# Side-chain changes in a minibinder against RNA 2',3'-cyclic phosphodiesterase

The target was RNA 2',3'-cyclic phosphodiesterase from Thermodesulfobacteriota.

Target sequence: MVRAFLAIDLPSDLKKELFKLSKLTLPEGLKVKWVEEANFHLTLHFFGNLPETLIEKISKGGQRIFEPISPFTLNIDEVGIFPVGGNPRVLWIGLKDQSNILKEIDKKLRELLKKLKLEKKEKFHPHITLFRIKELHDIRAFQDYFKRLQEETQKIKGFSFPVKEIVFFKSELKPQGPVYTPLRVFPLRGGAL

Starting binder sequence: MSDEPTYEIIVEREFEGYRIIAVYVTDPSGRNAERVVAAPSLEPGVTAESLLEALKALPLDELPEVFFDPEDEQLYREVGPRFVEITAAEAKRR

The predicted pose of the binder on its target:
Amino acid sequence: MVRAFLAIDLPSDLKKELFKLSKLTLPEGLKVKWVEEANFHLTLHFFGNLPETLIEKISKGGQRIFEPISPFTLNIDEVGIFPVGGNPRVLWIGLKDQSNILKEIDKKLRELLKKLKLEKKEKFHPHITLFRIKELHDIRAFQDYFKRLQEETQKIKGFSFPVKEIVFFKSELKPQGPVYTPLRVFPLRGGAL
Amino acid sequence: MSDEPTYEIIVEREFEGYRIIAVYVTDPSGRNAERVVAAPSLEPGVTAESLLEALKALPLDELPEVFFDPEDEQLYREVGPRFVEITAAEAKRR
Repeated sequence: MVRAFLAIDLPSDLKKELFKLSKLTLPEGLKVKWVEEANFHLTLHFFGNLPETLIEKISKGGQRIFEPISPFTLNIDEVGIFPVGGNPRVLWIGLKDQSNILKEIDKKLRELLKKLKLEKKEKFHPHITLFRIKELHDIRAFQDYFKRLQEETQKIKGFSFPVKEIVFFKSELKPQGPVYTPLRVFPLRGGAL
Repeated sequence: MSDEPTYEIIVEREFEGYRIIAVYVTDPSGRNAERVVAAPSLEPGVTAESLLEALKALPLDELPEVFFDPEDEQLYREVGPRFVEITAAEAKRR
């Protein structure tokens, strides 16, 4: 059994810019867990624990559905909060997908997973998780912090990065946080090949 | 025209012998909240779809304040200012 997920990895310069946001002073009474700099990513689908036989089938299917896709560009958008209606738990930064290519990728992935009897019921909400809230004692102080976070992200809003591959990651839980190792890389080659 | 909430599965996991879904429930005004439903994985007929149907049958104000974090792989209950780890058995109650 291997804990695994499909994702778009980020260039290291973007990961550094995202991690700089962790330097913004937290208000008293707010305890968070930042995603490690190396671990920032855009999840396409999280499988949980998979037998190795399914890893090979997903790898073959992924090659077939992802390689015909041309490389594309994504842009960093606004920060957001999950959930919208309640105490905040997850802070994330969004993405602009002007060509709807992430939506197309999600559709093809659902078709593959259905054929493998791994049908995806989860709604796709593309985002990059920044941190998770562990304790929140003062919602007003959080709202002020969130506004400052929004202002800081204006410096990277519109940051453009190329997507040239999709990665099938292994995830291993460690005391410091998860460690991600590529199981398979799917280059986006388009119809040129 | 519709007065009905919408339901979007955002997490599906097997955890501590339970099948778990996390669902964004959006009321007609557009506000949403996350809700978790769990049932023993070995119980006949337990699927993401059957759990979603069970969630839809409950009034929104009776849904427990529980969520699942897929990156921590932990269930939490909101208790005052804290998010307290709970077991799948504890989450199934109610």

All structures and binding outcomes here were computed rather than measured.

## Step 1: Ile10→Glu

Applied to the starting binder, Ile10→Glu was predicted to be neutral for binding. The change put a carboxylate in place of a branched hydrophobic side chain in the binder's first strand. Neither version could be placed reliably on the target, so there were no contacts to explain the result. The starting design was kept.

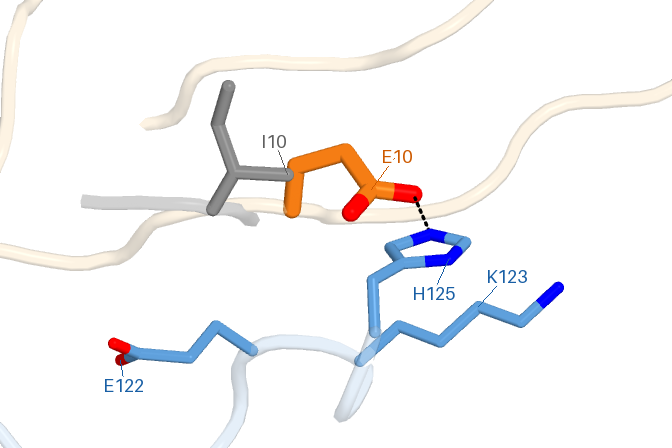
Ile10→Glu, with the old side chain in gray, the new one in orange, and target residues Glu122, Lys123 and His125 in blue. These views use one predicted model apiece and draw its polar contacts as dashes; some don't hold up in repeat predictions, and the text doesn't count them.

## Step 2: Phe67→Ser

The Phe67→Ser variant was expected to bind less tightly than the starting design. A large aromatic side chain in the fourth strand became a small polar one. Losing nonpolar surface could have hurt either the fold or the interface, but the binding arrangement was uncertain both before and after. Phe67 stayed.

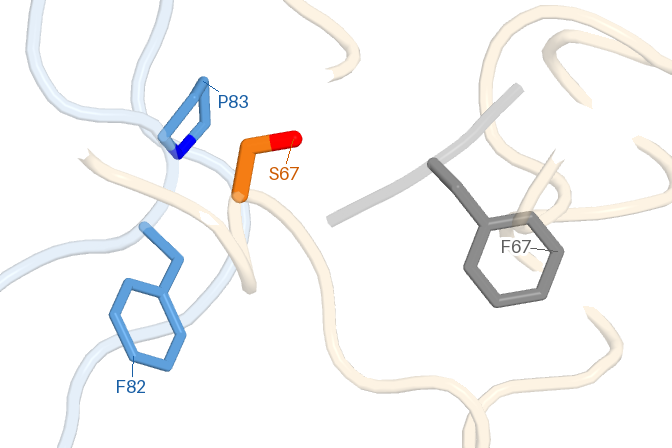
Phe67→Ser with target Phe82 and Pro83, the old binder superimposed on the new pose.

## Step 3: Phe83→Glu

Modelled in complex with the target, the Phe83→Glu variant appeared to be a weaker binder than the starting design. In the binder's sixth strand, an aromatic ring gave way to a charged group, which is generally costly to bury. With no dependable placement for either design, that cost was only a possible explanation. The change was dropped.

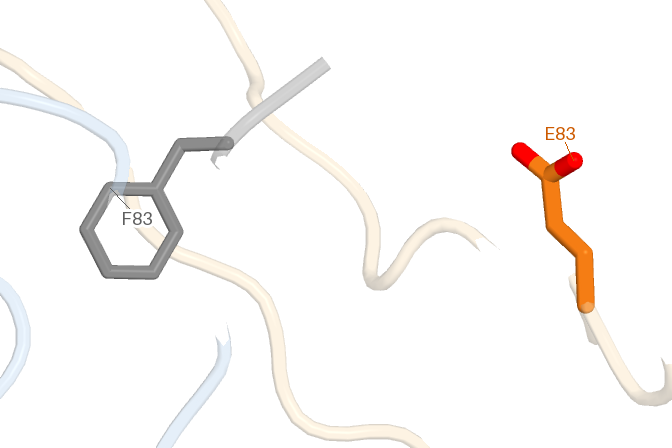
Phe83→Glu, with the old binder overlaid on the new pose and no target residue near enough to draw.

## Step 4: Glu8→Met

In the starting binder, Glu8→Met was predicted to be detrimental to binding. Methionine kept a long, flexible side chain in the first strand but removed its negative charge. The models again left the binder's position unresolved and could not show why this mattered. The starting design remained the best design so far.

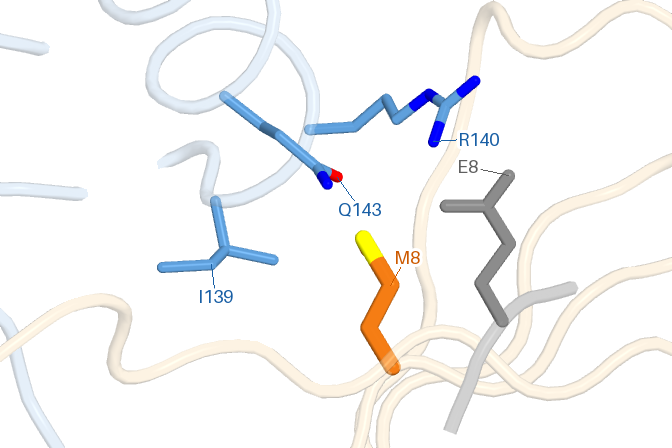
Glu8→Met with target Ile139, Arg140 and Gln143, the old binder aligned to the new pose.

## Step 5: Asn32→Arg

The Asn32→Arg variant was predicted to bind more tightly than the best design so far. The binder now took up a well-defined position, in which Arg32, in its third strand, just grazed target Val84.

Arginine reaches farther than asparagine, and its hydrocarbon stem can rest against a nonpolar loop residue. So light a touch did not by itself explain why the whole complex became better defined. Arg32 was carried forward.

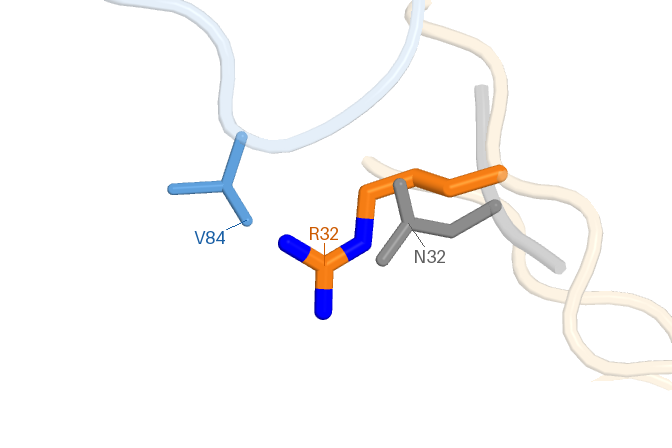
Asn32→Arg with target Val84, the old binder superimposed on the new pose.

## Step 6: Phe83→Trp

Modelled with the target, the Phe83→Trp variant seemed a stronger binder than the best design so far. Binder Phe83 had rested against target Arg89 and Ile133 and formed a backbone-to-backbone hydrogen bond with target Lys134. Trp83 kept all of this, extended the packing to target Asn87 and Pro88, and hydrogen-bonded to the Pro88 backbone. The indole offers a broader face than phenylalanine and an NH donor, which plausibly suited this junction of loop and strands.

Elsewhere, binder Ile10 gained packing and a main-chain hydrogen bond with target Lys123, and binder Val11 met target Glu122. Binder Glu34 lost its salt bridge to target Arg89, and binder Asp72 lost contact with target Arg132, so the benefit may not have been purely local. Trp83 was kept alongside Arg32.

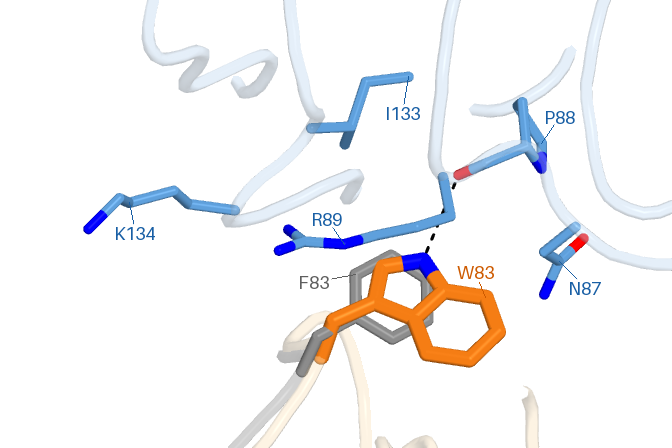
Phe83→Trp with target Asn87, Pro88, Arg89, Ile133 and Lys134.

## Step 7: Glu78→Phe

Applied to the best design so far, Glu78→Phe was predicted to be highly beneficial for binding. Glu78, in the binder's fifth strand, had packed against target Asn87 and hydrogen-bonded to it. Phe78 gave up that bond but kept the packing and also reached target Leu136, a hydrophobic partner better matched to a ring than to a carboxylate.

Meanwhile, binder Glu65 came against target Asn87 and hydrogen-bonded to its side chain and backbone. The large gain may therefore have come from adding nonpolar contact while the asparagine still had a polar partner. Phe78 was carried forward.

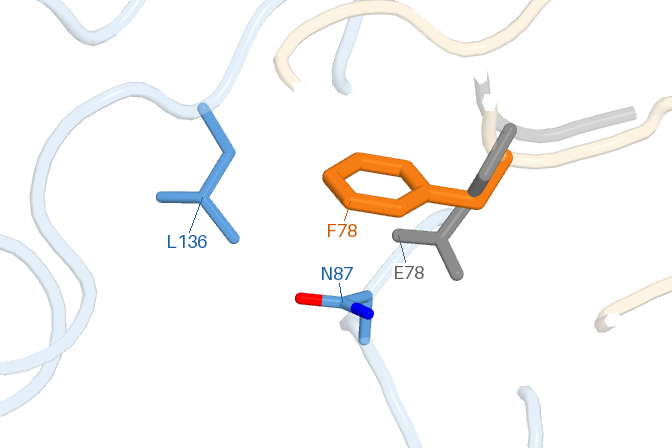
Glu78→Phe with target Asn87 and Leu136.

## Step 8: Phe78→Asn

The Phe78→Asn variant was expected to bind less well than the best design so far. Asn78 still touched target Asn87 but no longer met Leu136, and binder Glu71 stopped packing against target Thr43. A short polar amide was probably a poor substitute for the ring beside the leucine. Phe78 stayed.

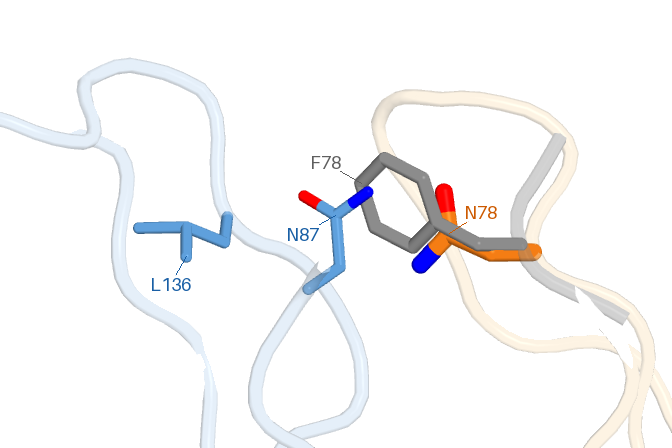
Phe78→Asn with target Asn87 and Leu136.

## Step 9: Val11→Leu

In the modelled complex, the Val11→Leu variant appeared to bind more strongly than the best design so far. Both side chains, in the binder's first strand, lay against target Glu122. The longer leucine may have fitted better along that glutamate's methylene groups, although the unchanged partner left the reason uncertain. Elsewhere, binder Glu71 gained a hydrogen bond to target Thr43. Leu11 was adopted.

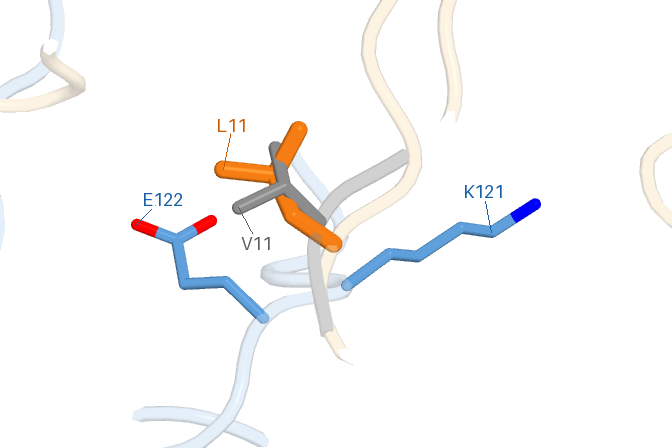
Val11→Leu with target Lys121 and Glu122.

## Step 10: Trp83→Tyr

Made in the best design so far, Trp83→Tyr was predicted to weaken binding. Binder Trp83 by now also touched target Pro83. Tyrosine kept the packing against target Asn87, Pro88 and Arg89 and hydrogen-bonded to the Asn87 backbone, but it lost target Pro83 and Ile133 and the bonds to the Pro88 and Lys134 backbones.

Binder Glu65 also lost its packing against target Asn87 and its bond to that residue's backbone, while binder Glu71 lost a hydrogen bond to target His127. An aromatic ring with a donor was apparently not enough, suggesting that the indole's size and geometry mattered. Trp83 was retained.

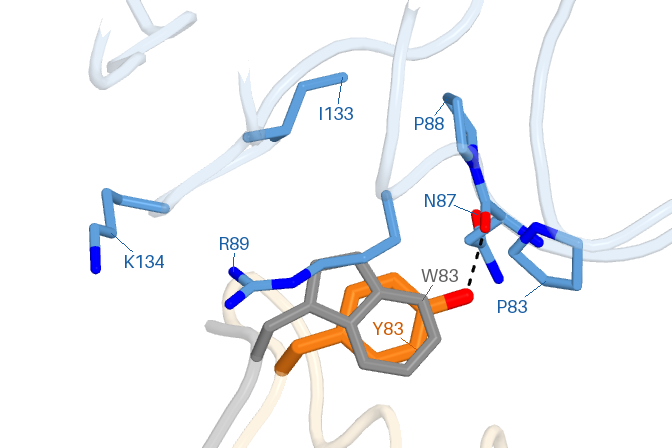
Trp83→Tyr with target Pro83, Asn87, Pro88, Arg89, Ile133 and Lys134.

## Step 11: Asp69→Arg

The Asp69→Arg variant was predicted to bind far less tightly than the best design so far. Asp69, in the binder's fourth strand, had formed a salt bridge with target Arg132. After the change, the binder could no longer be positioned with confidence. Reversing the charge probably turned an attraction into a repulsion, and the added bulk may have compounded it. Asp69 stayed.

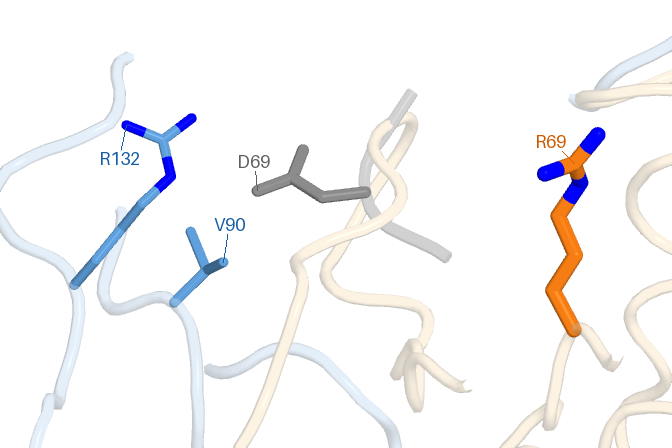
Asp69→Arg with target Val90 and Arg132, the variant overlaid on the earlier design's pose.

## Step 12: Leu11→His

Modelled against the target, the Leu11→His variant seemed a weaker binder than the best design so far. His11 still lay against target Glu122, but packing was lost between binder Glu71 and target Thr43, and between binder Trp83 and target Pro83. The flat, more polar ring may have shifted how the binder sat, since the local contact alone gave no explanation. Leu11 was kept.

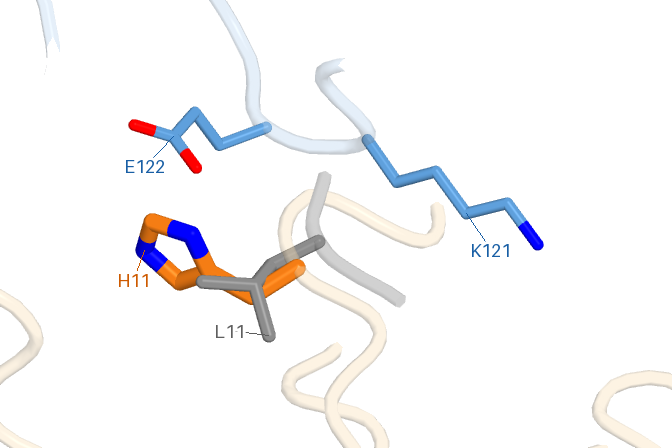
Leu11→His with target Lys121 and Glu122.

## Step 13: Pro81→Ala

Applied to the best design so far, Pro81→Ala was predicted to make little difference to binding. In this binder loop, either residue made a main-chain hydrogen bond with target Leu136 and rested against target His137. Those contacts apparently did not need the proline ring. The change was not carried forward.

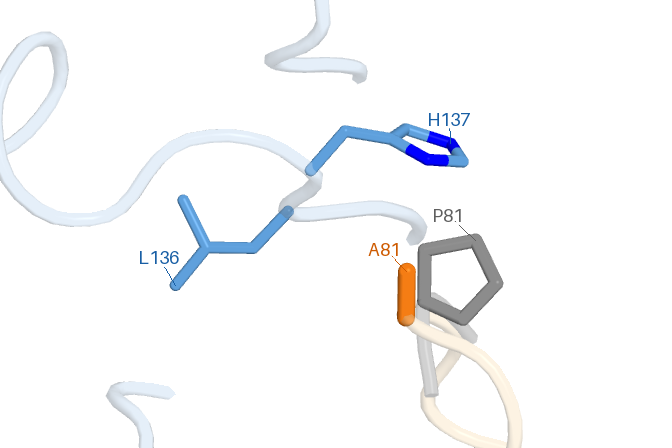
Pro81→Ala with target Leu136 and His137.

## Step 14: Arg82→Tyr

The Arg82→Tyr variant was expected to bind about as well as the best design so far. Arg82, in the binder's sixth strand, had both packed against target Glu135 and formed a salt bridge with it, whereas tyrosine kept only the packing. Either the charge pair contributed little, as is common for pairs exposed to water, or the ring made up for it. Arg82 stayed.

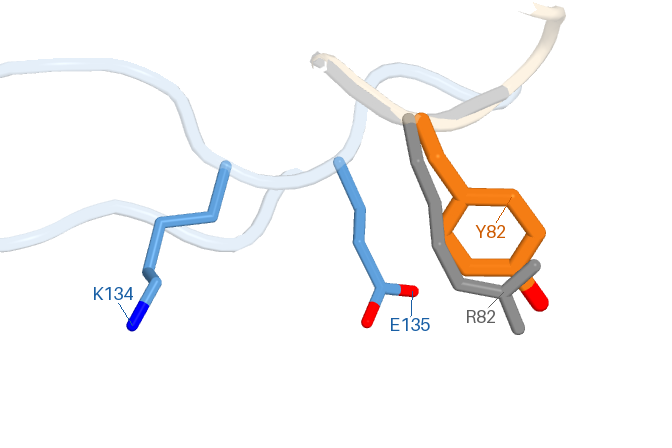
Arg82→Tyr with target Lys134 and Glu135.

## Step 15: Phe78→Gln

Modelled in complex with the target, the Phe78→Gln variant appeared to bind more weakly than the best design so far. Gln78 kept contact with target Asn87 but lost Leu136. Like glutamate and asparagine at this position, it left the leucine untouched, supporting the inference that the site favored a large nonpolar group. Phe78 was retained.

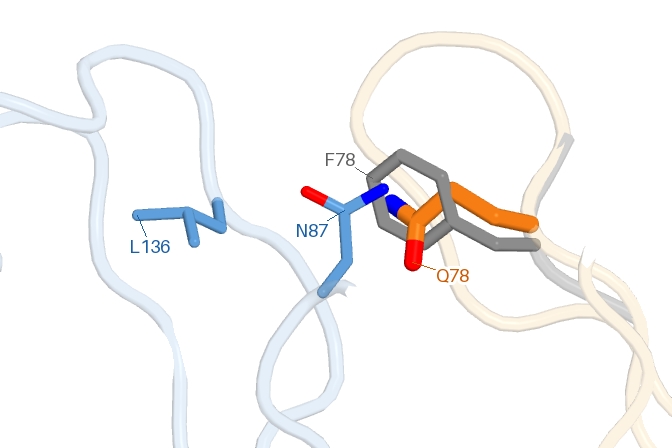
Phe78→Gln with target Asn87 and Leu136.

## The best design overall

The best design carried Val11→Leu/Asn32→Arg/Glu78→Phe/Phe83→Trp. It was predicted to bind far better than the start, and its interface was modelled with confidence.

Final binder sequence: MSDEPTYEIILEREFEGYRIIAVYVTDPSGRRAERVVAAPSLEPGVTAESLLEALKALPLDELPEVFFDPEDEQLYRFVGPRWVEITAAEAKRR

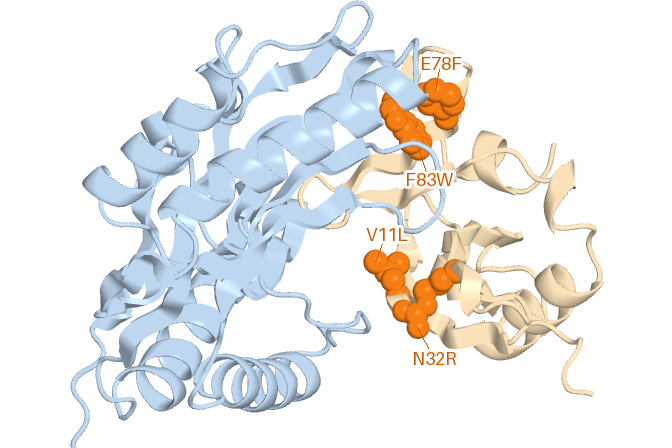
The whole final complex, with the target in pale blue, the binder in pale orange and the side chains that differ from the start as orange spheres.

## What the predictions favored for this target

The predictions favored two aromatic anchors and an acid on the binder: phenylalanine at 78 against target Asn87 and Leu136, tryptophan at 83 spanning the target's Asn87 to Arg89 stretch and Ile133, and aspartate at 69 opposite target Arg132. Leucine was the preferred residue tried at binder position 11, beside target Glu122, and arginine outranked asparagine at 32, beside target Val84.

In the final model, binder Phe67 sat against target Phe82, Pro83, Arg89 and Val90, and binder Glu8 formed a salt bridge with target Lys123. This suggested keeping a ring and an acid there, though both were tested only while the pose was uncertain. Main-chain hydrogen bonds also joined binder positions 10 and 12 to target Lys123 and Lys121, and binder positions 81 and 83 to target Leu136 and Lys134.

Alanine at binder position 81 and tyrosine at 82 were each tolerated. The predictions argued against polar residues at 78, smaller rings or glutamate at 83, histidine at 11, serine at 67, methionine at 8 and, above all, a positively charged arginine at 69.